The chemical problem at this site was a mixed surface of strands and loops, where hydrophobic side chains sat among acidic and basic ones and stretches of backbone lay open to hydrogen bonding. The target was a helix-turn-helix transcriptional regulator from Cystobacterineae, or possibly one domain of it, and the binder was a nanobody. All structures and effects on binding were computed predictions, and none was measured.

Target sequence: MSGLRRRILVGPTSRNIAESWKAPRAAVLRPIQESFFEQRALELTYRANDVRTVRVVEPHYLLLSWPAWFLLVWDHLRGAVRMLRVDRIESARLTGSTFRVRSSESMLATLGDVFAAL

Starting nanobody: QVQLQESGGGLVQPGGSLRLSCAASGSISDMLTMGWYRQAPGKQREQVATILSTGIIDYADSVKGRFTISRDNAKNTVYLQMNSLKPEDTAVYYCNALPEDSRGGNGNSWGQGTQVTVSS

Numbering runs sequentially along each chain, with no antibody scheme. In the starting model, the nanobody's CDR3 ran along target residues Gly96 to Thr98, CDR1 touched the target's Val56 and Thr95, and CDR2 and nearby framework residues covered its Val54 and Leu77 to Gly79. This design served as the current lead at the outset.

Trial 1 was G107A, and for this variant binding probably deteriorated. Gly107 in CDR3 had made a backbone-to-backbone hydrogen bond with the target's Thr98, whereas alanine only grazed Ser97 and Thr98. The binder's Ser102 also lost a hydrogen bond to Thr98. The loop may have needed glycine's small size or conformational freedom to lie this close, and the edit was dropped.

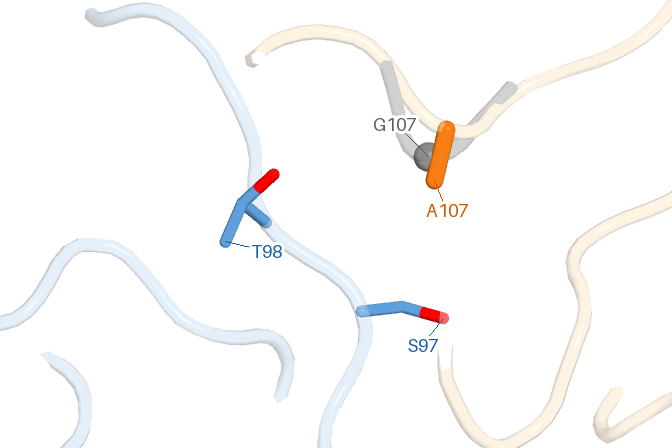
G107A beside target Ser97 and Thr98, with the old side chain in gray, the new one in orange and target residues in blue. Dashes in these pictures mark polar contacts in a single prediction; the text goes by what most predictions agree on, which may be fewer bonds.

Trial 2 introduced E100K, which raised the predicted affinity. Glu100 in CDR3 had formed a salt bridge with the target's Arg93. Lysine gave that up but kept the backbone hydrogen bonds to Gly96 and Ser97, while framework Tyr37 gained contact with the target's Trp74. These contacts did not readily explain the gain, though the salt bridge was evidently dispensable. This variant became the current lead.

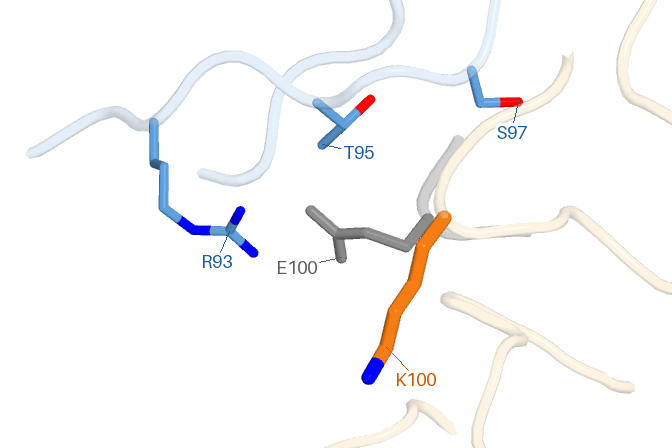
E100K with target Arg93, Thr95 and Ser97.

Trial 3 combined T33V/S53R/R103T, and this binder was expected to bind more avidly than the current lead. In CDR1, Val33 rested against the target's Val56 and His76 as threonine had, with a methyl replacing the hydroxyl. In CDR2, Ser53 had lacked a stable contact, and arginine came close to the like-charged target Arg93. Position 103 in CDR3 went from brushing Gly96 to brushing Thr98.

The binder's Gly104 and Gly105 gained backbone hydrogen bonds to the target's Thr98 and Phe99 respectively, while its Tyr37 lost Trp74 and its Asn108 lost a hydrogen bond to Glu58. Better backbone pairing and a more hydrophobic residue 33 were plausible contributors, but no edit could be credited alone. All three were carried forward.

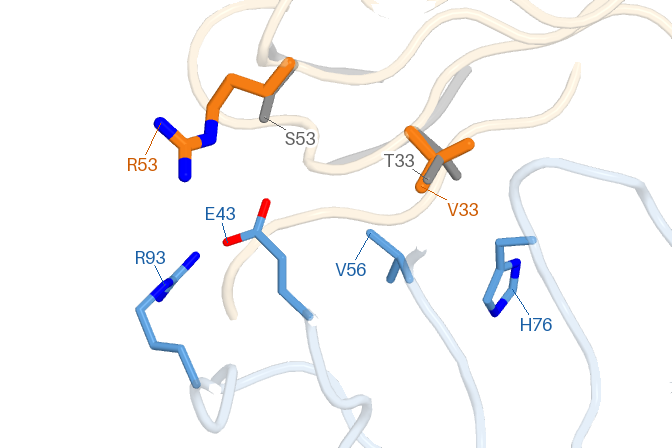
T33V and S53R with target Glu43, Val56, His76 and Arg93.

Trial 4 paired T50Q/I56T in CDR2, and binding probably weakened. Thr50 had both packed against the target's Leu77 and hydrogen bonded to its backbone. The longer glutamine kept the packing but bonded to the backbone of His76 instead. Ile56 had covered the target's Val54 and Leu77, which the smaller, polar threonine scarcely reached. The binder's Leu52 gained contact with Val56, but Pro99, Gly104 and Gly105 in CDR3 each lost backbone bonding to the target. Either edit could have been responsible, and neither was kept.

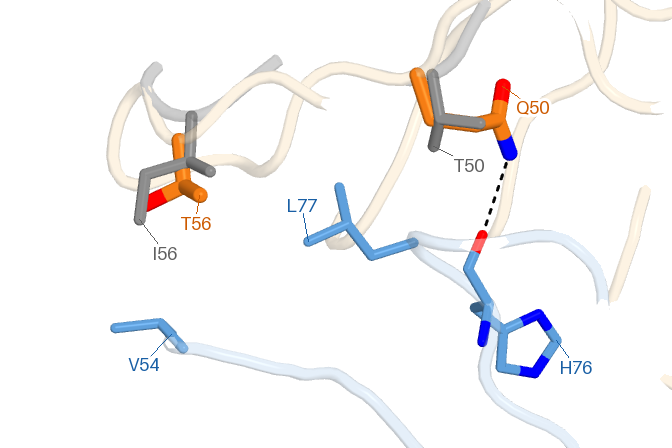
T50Q/I56T with target Val54, His76 and Leu77.

Trial 5 introduced T50L, which sharply lowered the predicted affinity. The variant could not be placed on the target with confidence, so there were no new contacts to read. Leucine is bulkier than threonine and has no hydroxyl to offer the backbone of the target's Leu77, and either difference could have mattered. Thr50 stayed.

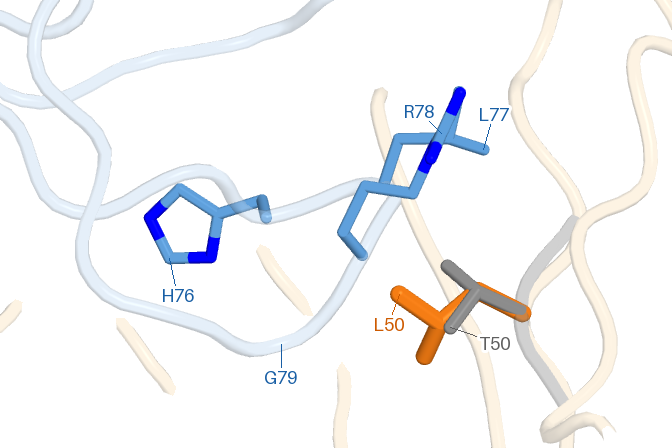
T50L laid onto the earlier design's pose, with target His76, Leu77, Arg78 and Gly79.

Trial 6 was L98Y, and this binder was expected to bind about as avidly as the current lead. Leu98 in CDR3 had lain against the target's His76 and Ser97. Tyrosine kept those contacts, reached Ala41 and Val56, and hydrogen bonded to the backbone of Thr98. There was apparently room for a ring, but the extra contacts brought no clear advantage, and leucine was retained.

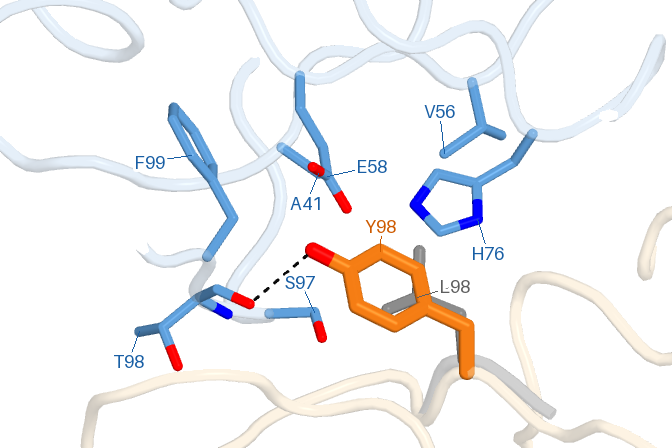
L98Y with target Ala41, Val56, His76, Ser97 and Thr98.

Trial 7 combined V33A/L98I/T103D, for which binding probably deteriorated severely. No reliable complex emerged. Alanine shortened a side chain that had touched the target's Val56 and His76, isoleucine moved the branch point of another that had touched His76 and Ser97, and aspartate added charge where Thr103 had grazed Thr98. Disturbed packing around His76 was a reasonable but unproven explanation, and the set was discarded.

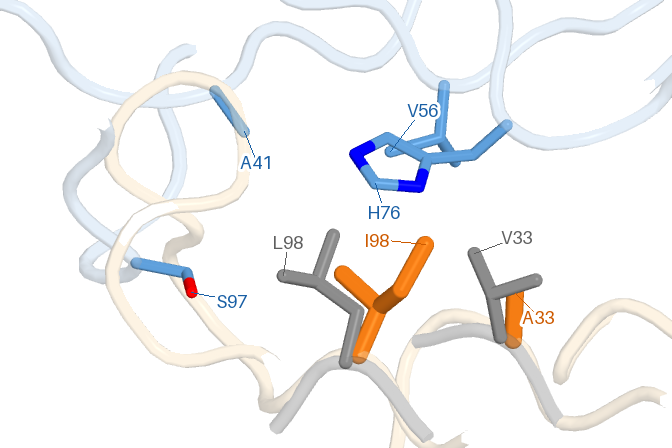
L98I and V33A laid onto the earlier design's pose, with target Ala41, Val56, His76 and Ser97.

Trial 8 introduced P99F, which greatly reduced the predicted affinity. Pro99 in CDR3 had hydrogen bonded through its backbone to the target's Ser97, and with phenylalanine the binding mode was left uncertain. Proline's ring restricts the backbone and may have held the loop in shape for pairing, although the bulk of phenylalanine could also have interfered. Proline stayed.

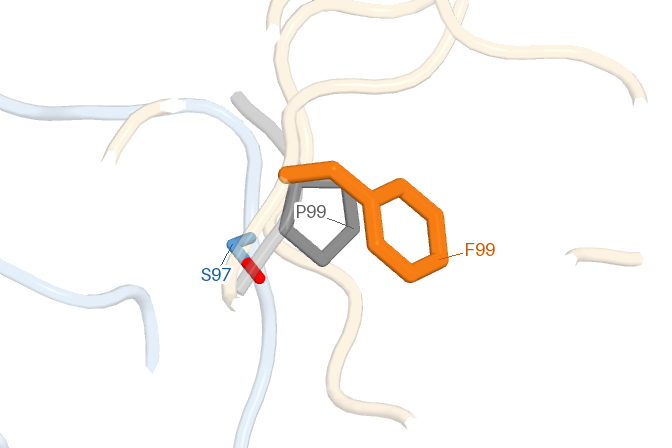
P99F laid onto the earlier design's pose, with target Ser97.

Trial 9 combined I56L/S102R/N106R, and this binder was expected to bind far less avidly than the current lead. Leu56 covered the target's Val54 and Leu77 much as isoleucine had. In CDR3, Ser102 had bonded to the target's Gly96 through its backbone and to Thr98 through its hydroxyl, whereas arginine used only its backbone, bonding to Ser97 and Thr98. Asn106 had lightly touched Thr98 to Arg100, and its replacement put a positive charge near the target's Arg100.

The binder's Arg53 gained a salt bridge with Glu43, but the missing hydroxyl and the repulsion may have outweighed it. The edits could not be judged separately, and none was kept.

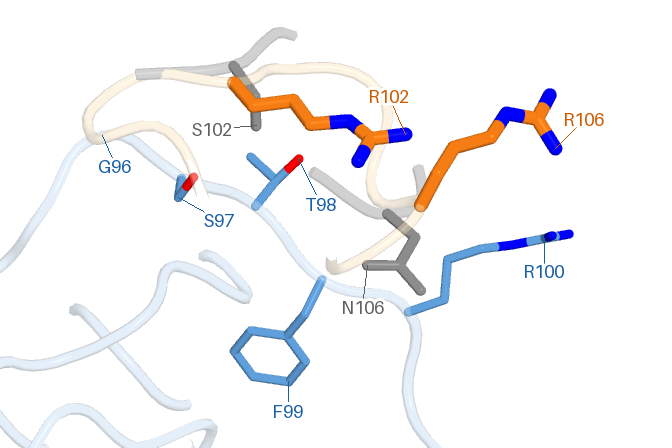
S102R and N106R with target residues Gly96 through Arg100.

Trial 10 was L98M/S102A/G107L, all in CDR3, and binding probably suffered heavily. The prediction gave no trustworthy arrangement of the two proteins. Methionine altered the side chain lying against the target's His76 and Ser97, alanine removed the hydroxyl that had bonded to Thr98, and leucine added bulk where glycine had paired with Thr98. Trial 1 made position 107 a suspect without clearing the other two. The current lead stood.

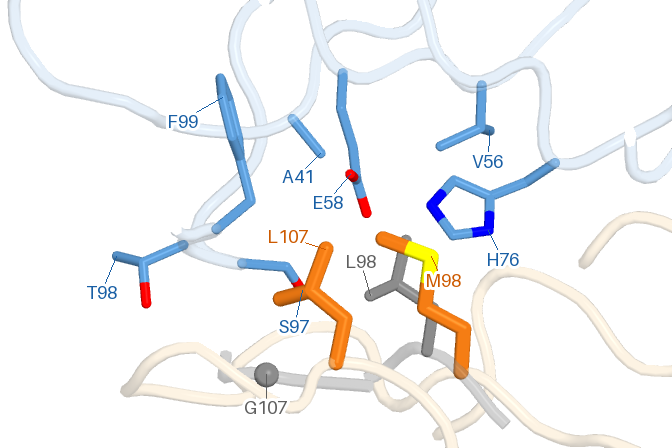
G107L and L98M with target Val56, Glu58, His76, Ser97 and Thr98.

Trial 11 introduced L52V, which lowered the predicted affinity. Leu52 in CDR2 had spanned the target's Val54 and Leu77, but valine reached only Leu77, and the binder's Thr50 stopped packing against that residue. The binder's Leu32 gained contact with Val56 and its Arg53 formed a salt bridge with Glu43, apparently without making up the loss. This hydrophobic patch seemed to need leucine's reach, so Leu52 stayed.

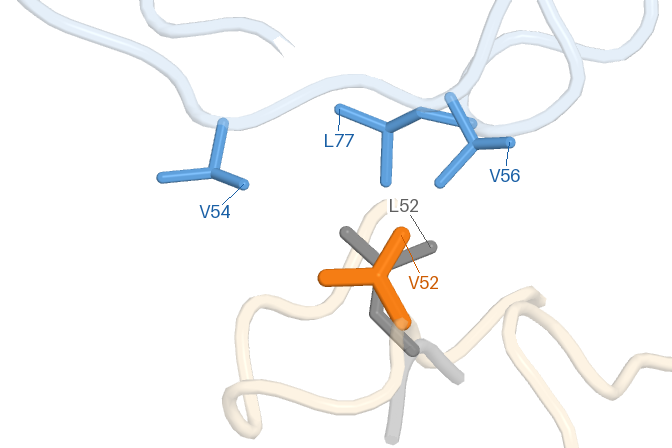
L52V with target Val54, Val56 and Leu77.

Trial 12 was V33E, and this binder was expected to bind much less avidly than the current lead. Valine had sat against the target's Val56 and His76, and the glutamate variant found no convincing position on the target. Burying a longer, charged side chain there would probably have been costly, consistent with the compact, neutral threonine and valine both having fitted. The edit was dropped.

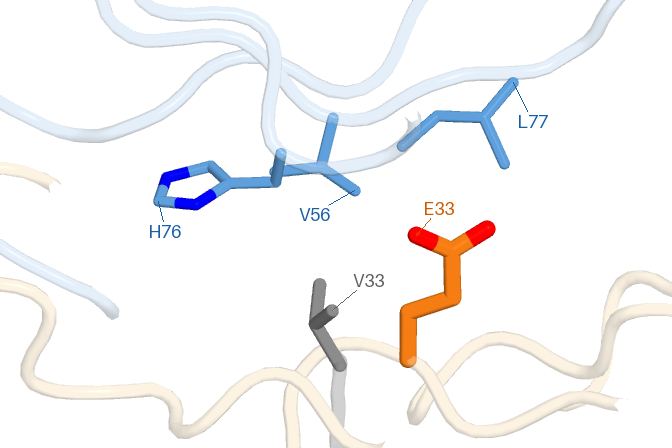
V33E laid onto the earlier design's pose, with target Val56, His76 and Leu77.

Trial 13 was N108F, for which binding probably declined. Asn108 in CDR3 had only skimmed the target's His76. Phenylalanine packed against it, and the binder's Asn106 gained a hydrogen bond to the backbone of the target's Arg100. The contacts looked richer and did not account for the result. Asparagine was retained.

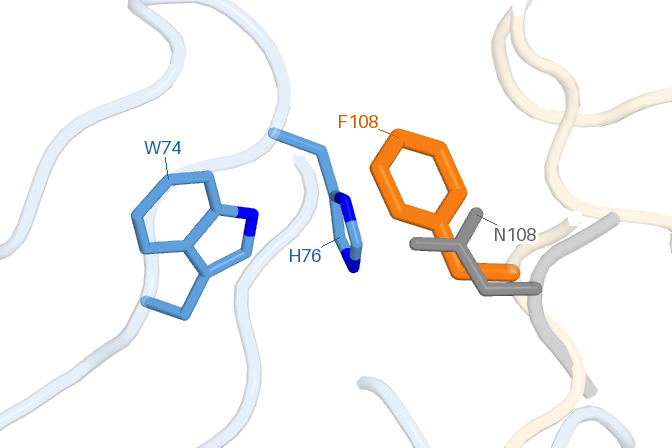
N108F with target Trp74 and His76.

Trial 14 introduced T50M, which cut the predicted affinity steeply. As with leucine, no dependable complex was obtained, and the hydroxyl that had bonded to the backbone of the target's Leu77 was gone. Since flexible methionine failed too, and polar glutamine had been part of a losing pair, the position seemed to call for a side chain that was both short and able to hydrogen bond. Thr50 again stayed.

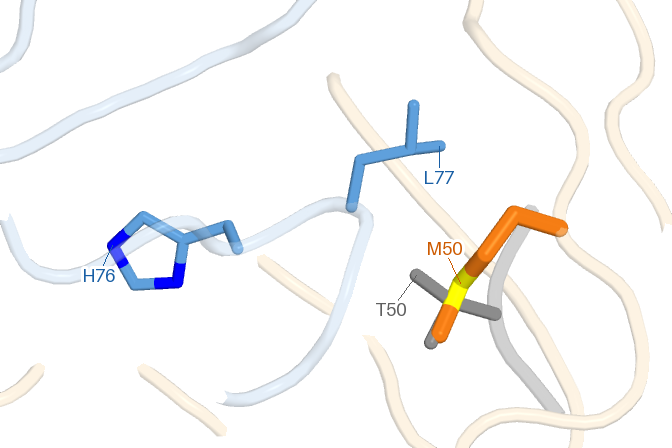
T50M laid onto the earlier design's pose, with target His76 and Leu77.

Trial 15 paired D101R/N106Q in CDR3, and this binder was expected to bind more avidly than the current lead. Asp101 had made only glancing contact with the target's Gly96 and Ser97, whereas arginine packed against Gly96. Glutamine, one methylene longer than Asn106, turned a loose approach into hydrogen bonds with Glu58 and the backbone of Arg100, along with packing on Phe99. The binder's Asn108 also settled against His76. The amide's extra reach was an attractive explanation, though Arg101 may have contributed. Both edits were carried forward.

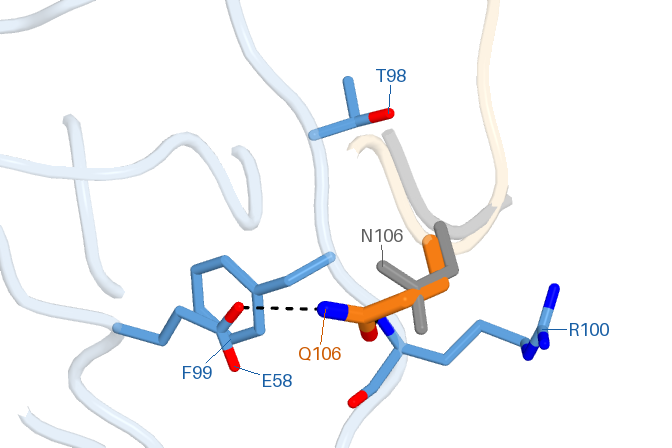
N106Q with target Glu58, Thr98, Phe99 and Arg100.

Trial 16 was L98S, and binding probably deteriorated markedly. Serine made no lasting contact where leucine had met the target's His76 and Ser97, and the nanobody shifted. Its Leu32 traded the target's Thr95 for His76, its Val33 lost Val56, and its Gln47 lost Gly79. The binder's Leu52 picked up Val56, while Arg101 moved near the like-charged target Arg100. Given that tyrosine had been tolerated, position 98 appeared to need enough bulk to seat the binder. Leucine stayed.

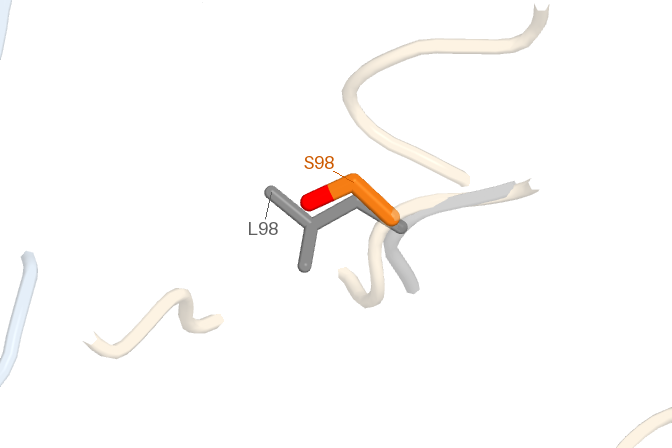
L98S, with the old binder laid onto the new pose and no target residue close enough to draw.

Trial 17 introduced Q106F, which greatly lowered the predicted affinity. Phenylalanine lay against the target's Phe99 and Arg100 but could not reproduce glutamine's hydrogen bonds to Glu58 and the Arg100 backbone. The binder's Gly104 and Gly105 lost backbone bonds to Thr98 and Phe99, and its Asn108 lost contact with His76. The amide had probably helped secure this whole stretch of CDR3, and the edit was dropped.

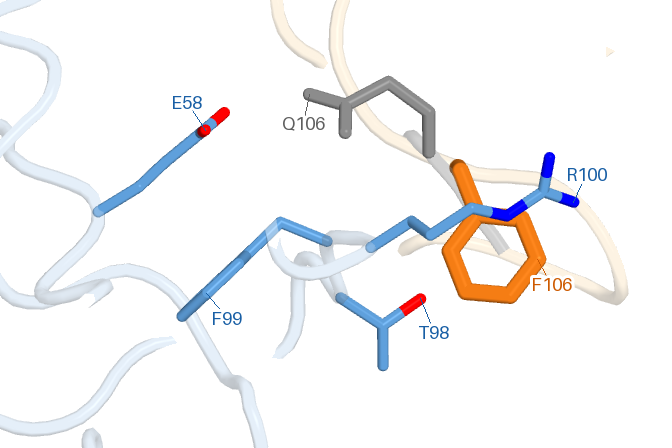
Q106F with target Glu58, Thr98, Phe99 and Arg100.

The best design overall was therefore the one from trial 15, carrying T33V/S53R/E100K/D101R/R103T/N106Q. It was predicted to bind far better than the starting nanobody, with a confidently modelled interface.

Final nanobody: QVQLQESGGGLVQPGGSLRLSCAASGSISDMLVMGWYRQAPGKQREQVATILRTGIIDYADSVKGRFTISRDNAKNTVYLQMNSLKPEDTAVYYCNALPKRSTGGQGNSWGQGTQVTVSS

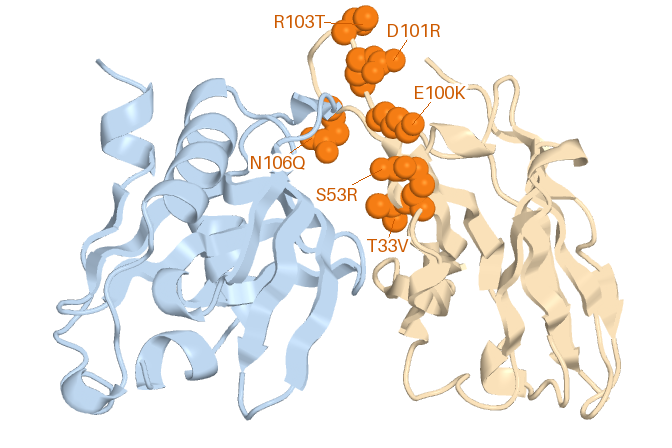
The whole final complex, with the target in pale blue, the binder in pale orange and side chains that differ from the start as orange spheres.

For this target, the predictions favored a CDR3 that paired closely with Gly96 through Arg100. That meant proline at binder position 99, glycine at 107 and glutamine at 106 to reach the target's Glu58 and Arg100 backbone. Ser102, Gly104 and Gly105 also supplied hydrogen bonds, though none was edited alone. Binder position 100 did better with lysine than with a glutamate bridging to Arg93.

Around the target's Val54, Val56, His76 and Leu77, the predictions favored well-fitted packing: a compact neutral residue such as valine at binder position 33, leucine at 52, probably a hydrophobe at 56, and leucine or tyrosine at 98. Position 50 favored threonine, with its hydroxyl on the Leu77 backbone. The binder's Gln47 and Asp58 engaged Leu77 and Arg78 but went untested. The changes to avoid were longer side chains at 50, glutamate at 33, shrinking 52 or 98, enlarging 107, and phenylalanine at 99, 106 or 108. An added contact or salt bridge did not by itself mean stronger predicted binding.